The target is restriction endonuclease subunit S from Bacteria, possibly just one domain of it; in type I restriction enzymes, this subunit recognizes the DNA sequence.

Target sequence: MSFNWPEFSIDELKAPTKGAIAMGPFGSRIKAENFVDSGVPVLKGGNLHGAYINDSDCDFLTEEKAEELKSSVVYEGDIVITHRGTIGQVSIVSDESKYPRYVVSQSQLKISLDKTKVNPYYVNYYLRSRLGQYQLLSFASQVGVPAIAKASTSVKQIRVPCPPLSEL

The binder is a 72-residue minibinder made of three helices.

Starting binder sequence: QKKIMSRKEVRKRFEKIFEVAKENGVDVERLISKLSSIKEMVKSGKMSEKEAQKALAFLLVEIAEAKFEESQ

Folding the sequences together gives this model.
């Protein structure tokens, strides 16, 4: 008989704030004409190749446009997942990030975690692991462009084995 | 002196985690060595507490993955 850590869903681990799990802007609310030379950076699939976001080359939105899209804003400790296109990408906004906040693009989804329950870096690494990827990609749809069906609902169901970090 | 003290402290502090690692077939002595090194680097100022928490988080995922491979 194996000794296992308790498992919790992402829905159980999410921050208690409104919109802790949210998709990027619906429809075409971000267009090429919205990009400016400086402002609030946008995270796209090209920024999500590693465990941590890569913000060395970003498109930017004005402060005003970012405010219109505030439900899609992420901060340090938030996890960003691609749900359409290159599905399987998972990156955290780390403490090495250059900007105070980012807007995630249409093909991305944010996860804000409750830091009193779990270390966000642990969840980020887990979602990138074979076990996390198996669950994430199990929701994939084969219709056209690769996508996670009902991405927000699906992500909430992912189960994470959680060591009791308060005992560490 | 300090290595002996560090390994004993690591072994006691993470005892429950090492029990799970052993059940999953993970080399516990290797984990003790890695954790002792992390504590030493934090104590000497070569690694921050935040960096140590990330390194611990990564080690915990390795333990979780070992269980999946064992069950295959």
């Amino acid at each position: 008989m194996s000794f296992n850590w308790p498992e919790f869903s992402i829905d159980e681990l999410k921050a208690p704030t409104k919109g802790a799990i949210a998709m990027g802007p619906f429809g075409s609310r971000i267009k090429a004409e919205n990009f400016v030379d400086s402002g609030v950076p946008v995270l796209k699939g090209g920024n999500l190749h590693g465990a941590y976001i890569n913000d060395s080359d970003c498109d930017f939105l004005t402060e005003e446009k970012a405010e219109e899209l505030k439900s899609s804003v992420v901060y340090e400790g938030d996890i960003v997942i691609t749900h359409r296109g290159t599905i399987g990408q998972v990156s955290i906004v780390s403490d090495e990030s250059k900007y105070p906040r980012y807007v995630v693009s249409q093909s991305q989804l944010k996860i804000s975690l409750d830091k009193t329950k779990v270390n966000p870096y642990y969840v980020n690494y887990y979602l990138r692991s074979r076990l996390g990827q198996y669950q994430l990609l199990s929701f994939a749809s084969q219709v056209g462009v690769p996508a996670i069906a009902k991405a927000s609902t699906s992500v909430k169901q992912i189960r994470v084995p959680c060591p009791p970090l308060s005992e560490l | 002196q300090k290595k002996i003290m560090s390994r004993k402290e690591v072994r006691k502090r993470f005892e429950k985690i090492f029990e799970v690692a052993k059940e999953n077939g993970v080399d516990v002595e290797r984990l003790i060595s890695k954790l002792s090194s992390i504590k030493e680097m934090v104590k000497s100022g070569k690694m921050s507490e935040k960096e140590a928490q990330k390194a611990l988080a990564f080690l915990l995922v390795e333990i979780a993955e070992a269980k999946f491979e064992e069950s295959q």

Every structure and every outcome here is computed, not measured, so any of them could be wrong.

The site on the target is largely greasy and aromatic. A helix presents Tyr121, Tyr122, Tyr125 and Tyr126, with Arg130 and Leu131 further along. Around it lie loops carrying Phe3, Trp5, Pro163, Pro164, Leu165 and Leu168. Acidic Asp95 and Glu96 sit at one edge. The starting binder meets this surface with its first and third helices. Its Leu60 and Val61 lie against the tyrosines, its Phe14 rests on Leu168, and its Lys54 forms a salt bridge with Asp95.

Would swapping the starting design for the Phe58Leu + Lys67Ala + Phe68Trp mutant improve our hit against the target? All three positions are on the binder's third helix. Phe58 touches target Tyr125, Phe68 touches Leu131, and Lys67 makes only marginal contact with Ser2. Yes, a large improvement is predicted, and this mutant becomes the best design so far. Leu58 keeps Tyr125, Trp68 keeps Leu131, and Ala67 now rests on Phe3. A likely reason is that removing a charge beside Phe3 and adding a larger aromatic at Leu131 both suit a greasy surface, though the three effects can't be separated.

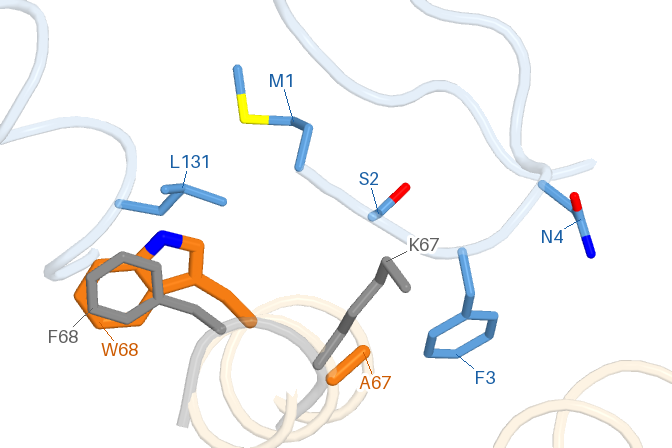
Close-up of Phe68Trp and Lys67Ala, with the old side chains in gray, the new ones in orange and target residues Met1, Ser2, Phe3, Asn4 and Leu131 in blue. Only one of the repeated predictions is pictured each time, with dashes for its possible hydrogen bonds; some don't hold up in repeat predictions, and the text doesn't count them.

Can you tell me, please, whether binding to the target gets worse or better with the Ala57Met + Ile63Leu + Glu65Gln mutant? On the third helix, Ala57 touches Tyr122 and Tyr125, and Ile63 touches Trp5. Glu65 lies on Ser129, and its side chain hydrogen-bonds to the backbone of Arg130. Better, most likely: the prediction is a plain gain, and the mutant is carried forward. Met57 now reaches Asn119, Tyr121, Tyr122, Tyr125 and Leu168. Leu63 adds Phe3 to Trp5, while Gln65 gives up its hydrogen bond and settles on Leu131. The longer, greasy methionine probably helps by covering more of the tyrosine patch, but the other two substitutions may contribute.

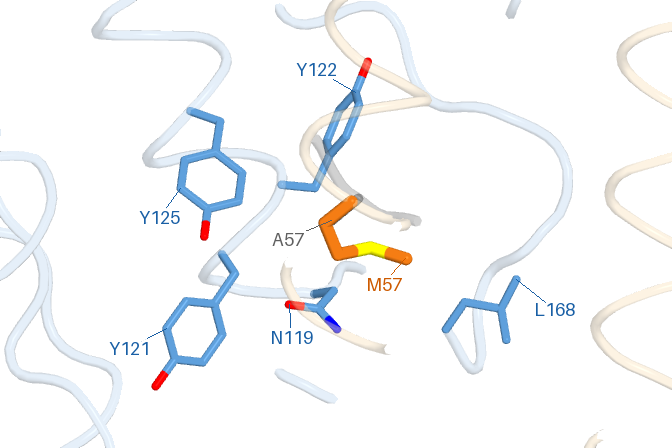
Close-up of Ala57Met, with target residues Asn119, Tyr121, Tyr122, Tyr125 and Leu168.

Compare the Phe14Leu + Leu60Phe + Gln65Lys mutant with the best design so far: which binds the target more tightly? Phe14, on the first helix, touches Leu165 and Leu168. Leu60, on the third, sits among Trp5, Tyr122, Pro163 and Leu165, and Gln65 touches Leu131. The best design so far does, by a wide predicted margin, and it stays in place. The model settles on no reliable arrangement for the mutant, so there are no trustworthy new contacts to explain the drop or to say which substitution matters most.

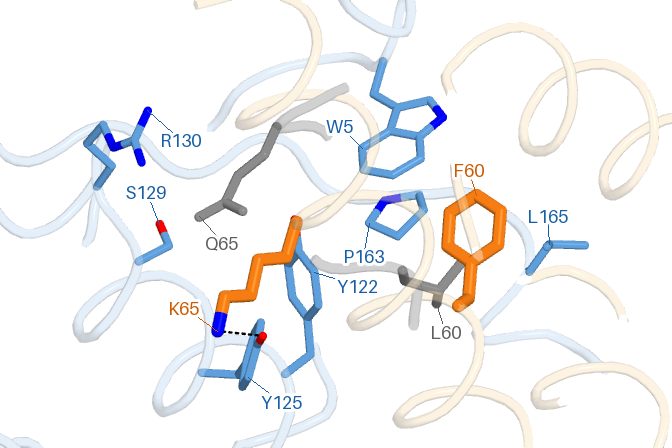
Close-up of Leu60Phe and Gln65Lys, with target residues Trp5, Tyr122, Tyr125, Ser129, Arg130, Pro163 and Leu165.

Predict the consequence of Met57Gly + Val61Ala + Gln65Glu for target engagement. Met57 spans Asn119, the tyrosines and Leu168. Val61, one turn along the third helix, touches Tyr122, Tyr125 and Tyr126, and Gln65 rests on Leu131. Probably much weaker engagement, so the mutant is dropped. Gly57 only grazes Asn119, Tyr121 and Tyr122, Ala61 keeps Tyr125 alone, and Glu65 has no steady partner. The binder also shifts, and its Lys50 picks up a salt bridge with Glu76. The lost side-chain bulk over the tyrosines is a plausible cause, shared between at least two positions.

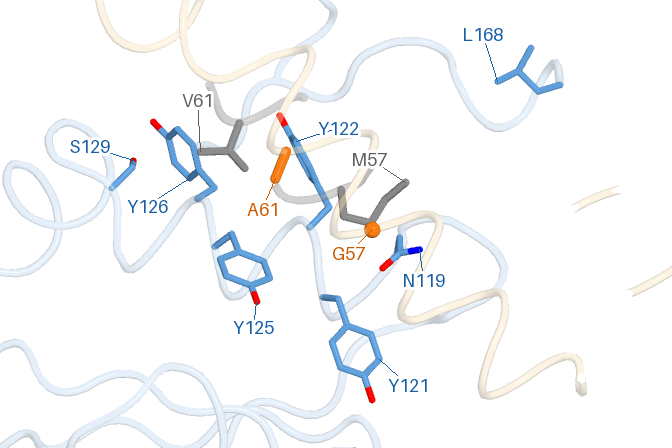
Close-up of Met57Gly and Val61Ala, with target residues Asn119, Tyr121, Tyr122, Tyr125, Tyr126, Ser129 and Leu168.

Would swapping the best design so far for the Ser36Arg mutant improve our hit against the target? Ser36 is on the second helix and has no steady contact with the target. No, it's predicted to be a lateral change, and the best design stays as it was. Arg36 finds no steady contact either, which fits a position away from the interface.

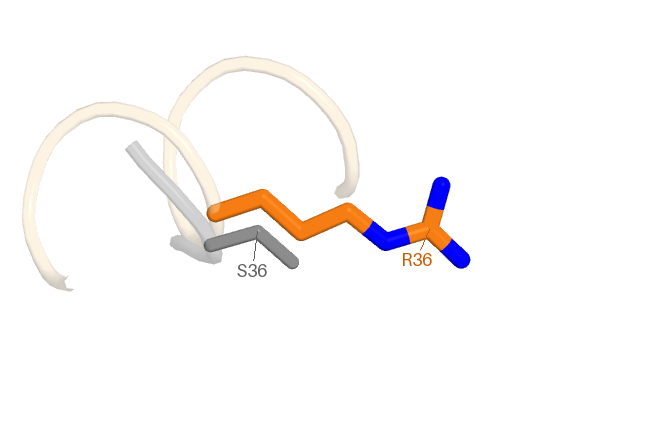
Close-up of Ser36Arg, with no target residue close enough to be drawn.

Can you tell me, please, whether binding to the target gets worse or better with the Ala64Val mutant? Ala64, on the third helix, touches Trp5. Better, most likely, by a plain predicted margin, and Val64 is carried forward. It keeps Trp5 and adds Pro161 and Pro163. Elsewhere, Leu60 trades Pro163 for Ser166, and Ala67 gains Trp5. As the only substitution made, it can take the credit: a slightly larger greasy side chain probably fills this spot better than alanine.

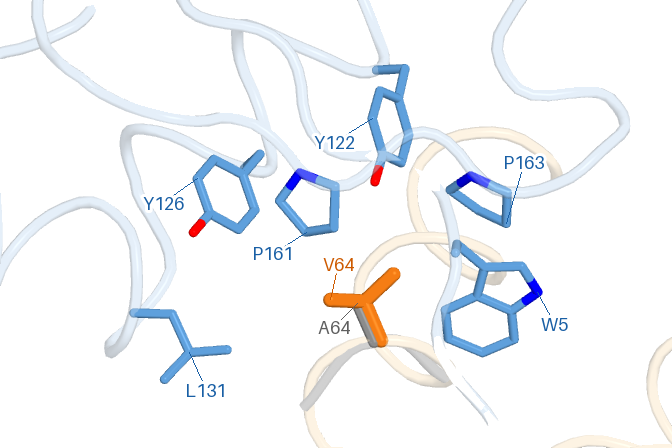
Close-up of Ala64Val, with target residues Trp5, Tyr122, Tyr126, Leu131, Pro161 and Pro163.

Compare the Asp27Ser + Lys34Glu + Val61Ala mutant with the best design so far: which binds the target more tightly? Asp27, in a loop, and Lys34, on the second helix, have no steady target contact. Val61 touches Tyr122, Tyr125 and Tyr126. The best design so far does, by a large predicted margin, and it remains the reference. Ser27 and Glu34 still touch nothing steadily, while Ala61 loses Tyr126. The smaller side chain at 61 is a reasonable suspect, but the contacts seem too little changed to account for so large a fall.

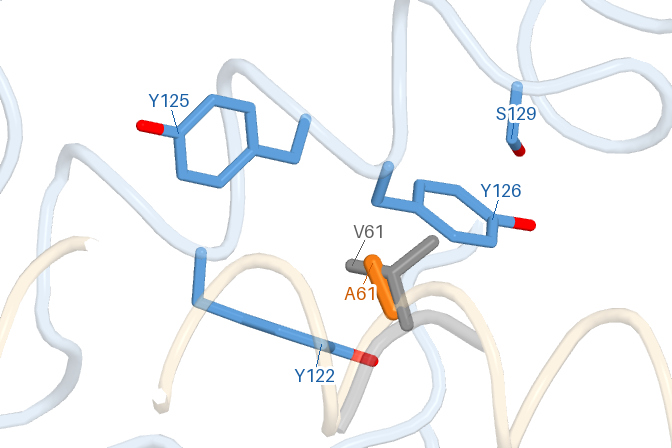
Close-up of Val61Ala, with target residues Tyr122, Tyr125, Tyr126 and Ser129.

Predict the consequence of Lys12Gln + Phe14Arg + Met57Gly for target engagement. Lys12 has no steady target contact, Phe14 touches Leu165, and Met57 covers Asn119, Tyr121, Tyr122, Tyr125 and Leu168. Probably far weaker engagement, so nothing is carried forward. Gly57 merely skims Asn119, Tyr122 and Tyr125, and Arg14 moves to Leu168. The binder shifts, and its Val10 and Ala21 lose Leu168 and Phe3. Losing two large greasy side chains at once probably hurts, though their shares are unknown.

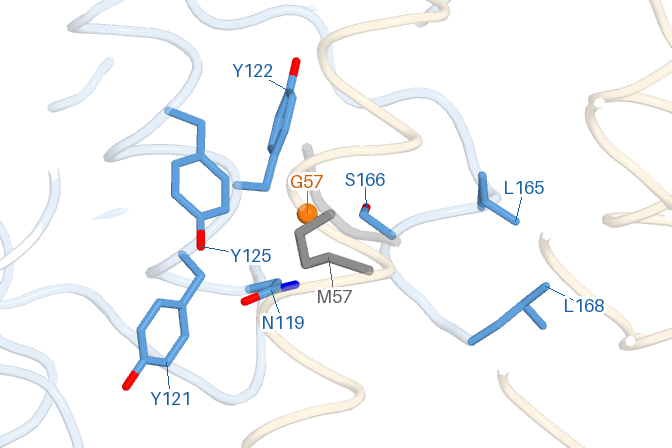
Close-up of Met57Gly, with target residues Asn119, Tyr121, Tyr122, Tyr125, Leu165, Ser166 and Leu168.

Would swapping the best design so far for the Arg13Phe + Lys54Ile + Ala67Val mutant improve our hit against the target? Arg13, on the first helix, touches Leu165. Lys54 pairs with Asp95 and lies on Tyr121, and Ala67 touches Trp5. No, a severe setback is predicted, and the best design stands. Phe13 finds Pro164 and Leu168, Ile54 turns to Tyr125, and Val67 swaps Trp5 for Phe3. Isoleucine can't pair with Asp95, but the binder's Lys50 takes over that salt bridge, so the contacts alone don't settle the cause.

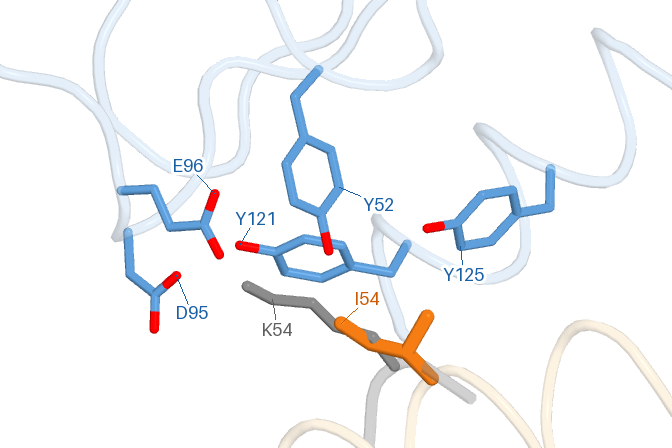
Close-up of Lys54Ile, with target residues Tyr52, Asp95, Glu96, Tyr121 and Tyr125.

Can you tell me, please, whether binding to the target gets worse or better with the Leu56Ile + Met57Gly + Val61Ala mutant? Leu56 has no steady contact in the current best design, while Met57 and Val61 together cover the tyrosines, Asn119 and Leu168. Much worse, most likely, so the mutant is set aside. Ile56 and Gly57 make only glancing contacts, Ala61 loses Tyr126, and the binder shifts. Val10, Arg13 and Phe14 all lose their places on Leu168 or Leu165. Reduced greasy bulk at 57 and 61 is again a likely contributor.

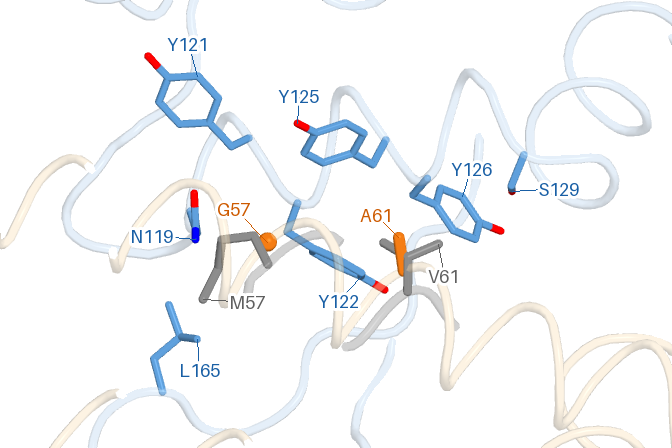
Close-up of Met57Gly and Val61Ala, with target residues Asn119, Tyr121, Tyr122, Tyr125, Tyr126, Ser129 and Leu165.

Compare the Arg13Glu + Phe14Arg + Asn24Gly mutant with the best design so far: which binds the target more tightly? All three positions are on the first helix: Arg13 and Phe14 touch Leu165, and Asn24 touches Phe3. The best design so far does, with a large predicted gap, and it is kept. Glu13 moves to Pro164, Arg14 stays on Leu165, and Gly24 hardly meets Phe3. A charged side chain probably suits Leu165 less well than phenylalanine, but the three effects are tangled.

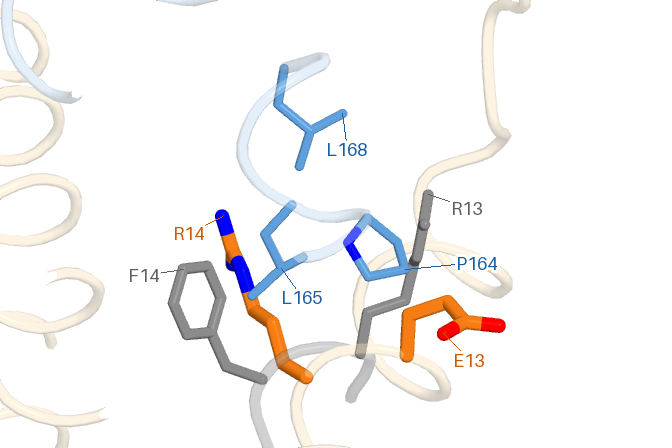
Close-up of Arg13Glu and Phe14Arg, with the old binder laid onto the new pose and target residues Pro164, Leu165 and Leu168.

Predict the consequence of Phe14Ala + Ile17Phe + Val61Ala for target engagement. Phe14 touches Leu165, Ile17 touches Pro164, and Val61 touches Tyr122, Tyr125 and Tyr126. Probably much weaker engagement, and the best design is unchanged. Phe17 covers Pro163 as well as Pro164, and Arg13 gains a salt bridge with Glu167. Against that, Ala14 hardly reaches Leu165, Ala61 loses Tyr126, and Val10, Ala21 and Asn24 lose their contacts. The gains apparently don't make up for the smaller side chains.

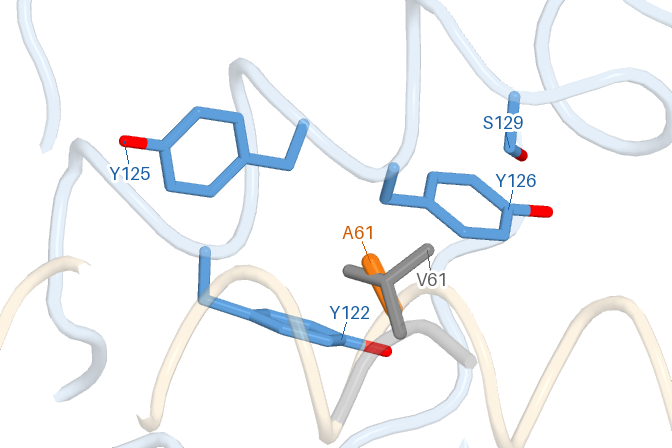
Close-up of Val61Ala, with target residues Tyr122, Tyr125, Tyr126 and Ser129.

Would swapping the best design so far for the Arg13Tyr + Met57Ala + Leu60Met mutant improve our hit against the target? Arg13 touches Leu165, Met57 covers Asn119, three tyrosines and Leu168, and Leu60 touches Tyr122, Leu165 and Ser166. No, a large setback is predicted, and the mutant is not kept. Tyr13 reaches Pro164 and Leu168. Ala57 retains the tyrosines but loses Asn119 and Leu168, and Met60 swaps Leu165 and Ser166 for Pro163. The shorter side chain at 57 may be part of the cause.

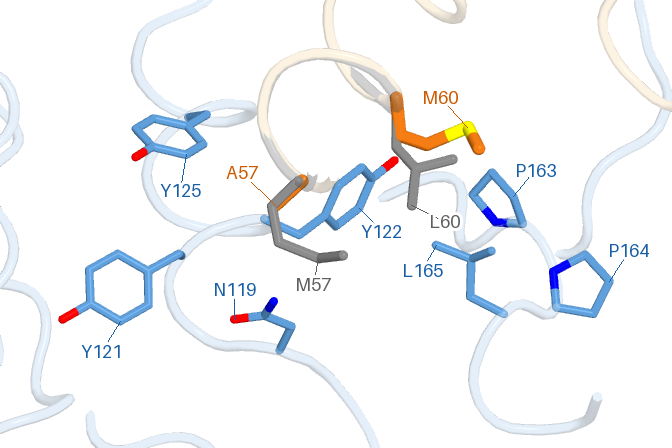
Close-up of Met57Ala and Leu60Met, with target residues Asn119, Tyr121, Tyr122, Tyr125, Pro163, Pro164 and Leu165.

Can you tell me, please, whether binding to the target gets worse or better with the Phe14Ile + Lys54Tyr + Glu69Ala mutant? Phe14 touches Leu165, Lys54 pairs with Asp95 and lies on Tyr121, and Glu69 is only marginally near Arg130. Far worse, most likely, so the best design carries on. Tyr54 keeps both partners, with a hydrogen bond to Asp95 in place of the salt bridge, while Ile14 and Ala69 have no steady contact. The loss of the aromatic contact at 14 is one plausible cause, but it isn't isolated.

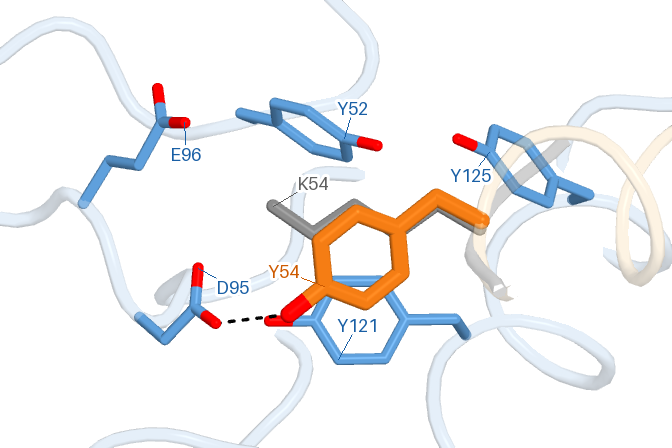
Close-up of Lys54Tyr, with target residues Tyr52, Asp95, Glu96, Tyr121 and Tyr125.

Compare the Val10Ala + Asn24Lys + Leu60Ile mutant with the best design so far: which binds the target more tightly? On the first helix, Val10 touches Leu168 and Asn24 touches Phe3. On the third, Leu60 touches Tyr122, Leu165 and Ser166. The best design so far does, by a large predicted margin, and it holds its place. Ala10 loses Leu168, probably because it is smaller. Lys24 stays on Phe3, and Ile60 trades Ser166 for Pro163. Nearby, Ala21 and Val26 lose Phe3. Which change costs most is unclear.

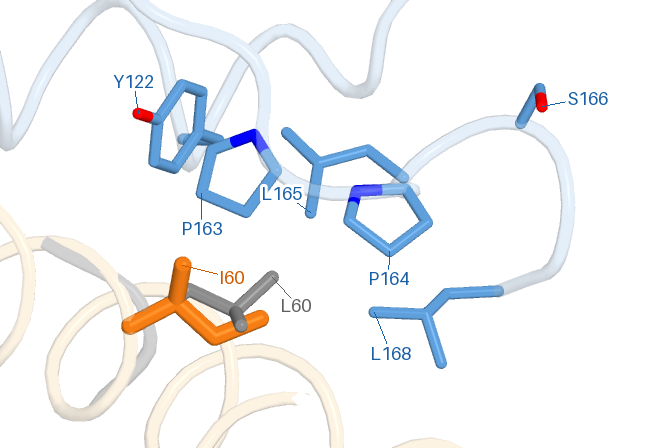
Close-up of Leu60Ile, with target residues Tyr122, Pro163, Pro164, Leu165, Ser166 and Leu168.

Predict the consequence of Ala55Leu for target engagement. Ala55 is on the third helix but has no steady contact with the target. Probably no change in engagement, so the best design is left as it was. Leu55 makes no steady contact either, so its added greasy bulk has nothing on the target to work with.

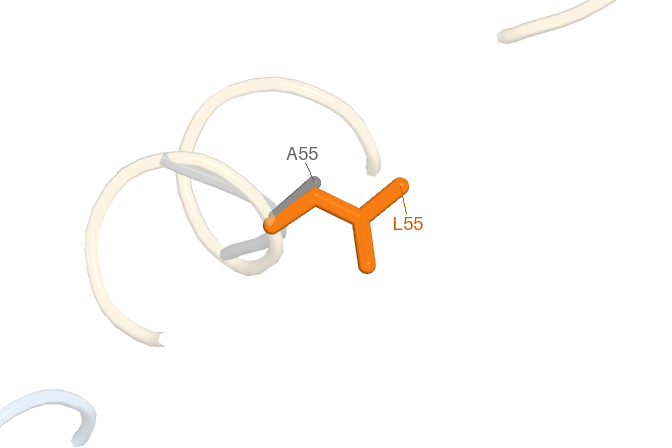
Close-up of Ala55Leu, with no target residue close enough to be drawn.

The overall best is therefore the mutant that gained Ala64Val, on top of the two earlier sets of substitutions. It is predicted to bind far better than the starting design.

Final binder sequence: QKKIMSRKEVRKRFEKIFEVAKENGVDVERLISKLSSIKEMVKSGKMSEKEAQKALMLLLVELVQAAWEESQ

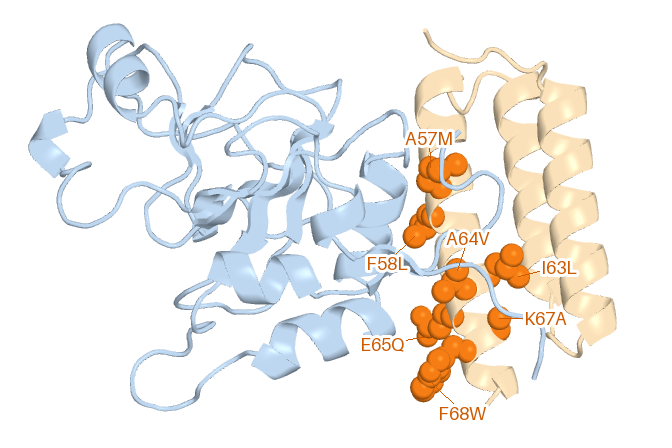
The whole final complex, with the target in pale blue, the binder in pale orange and the side chains that differ from the start as orange spheres.

What does this target want from a binder? The predictions favor a third helix with a greasy face. Position 57 should carry a long, flexible side chain such as methionine, which spans the tyrosines and Leu168; every mutant with glycine or alanine there in its place fares far worse, always alongside other substitutions. Position 61 seems to want valine, since every mutant with alanine does badly, again never on its own. Leucine at 60 is the safest choice, as phenylalanine, methionine and isoleucine all appear in losing combinations. The clearest lesson is at 64, where valine alone beats alanine against Trp5 and the prolines.

Tryptophan at 68, against Leu131, and a small uncharged residue at 67, near Phe3 and Trp5, belong to a winning set, though neither was tested alone. On the first helix, phenylalanine at 14 is favored near Leu165: leucine, isoleucine, alanine and arginine all come with large losses, in company with other changes. At the acidic edge, lysine at 54 suits Asp95, and neither isoleucine nor tyrosine comes out ahead in the mixed mutants.

What to avoid, then, is trimming the greasy side chains that face the tyrosines, or putting charge where phenylalanine meets Leu165. Positions 36 and 55, which don't touch the target, offer little to gain from the substitutions tried.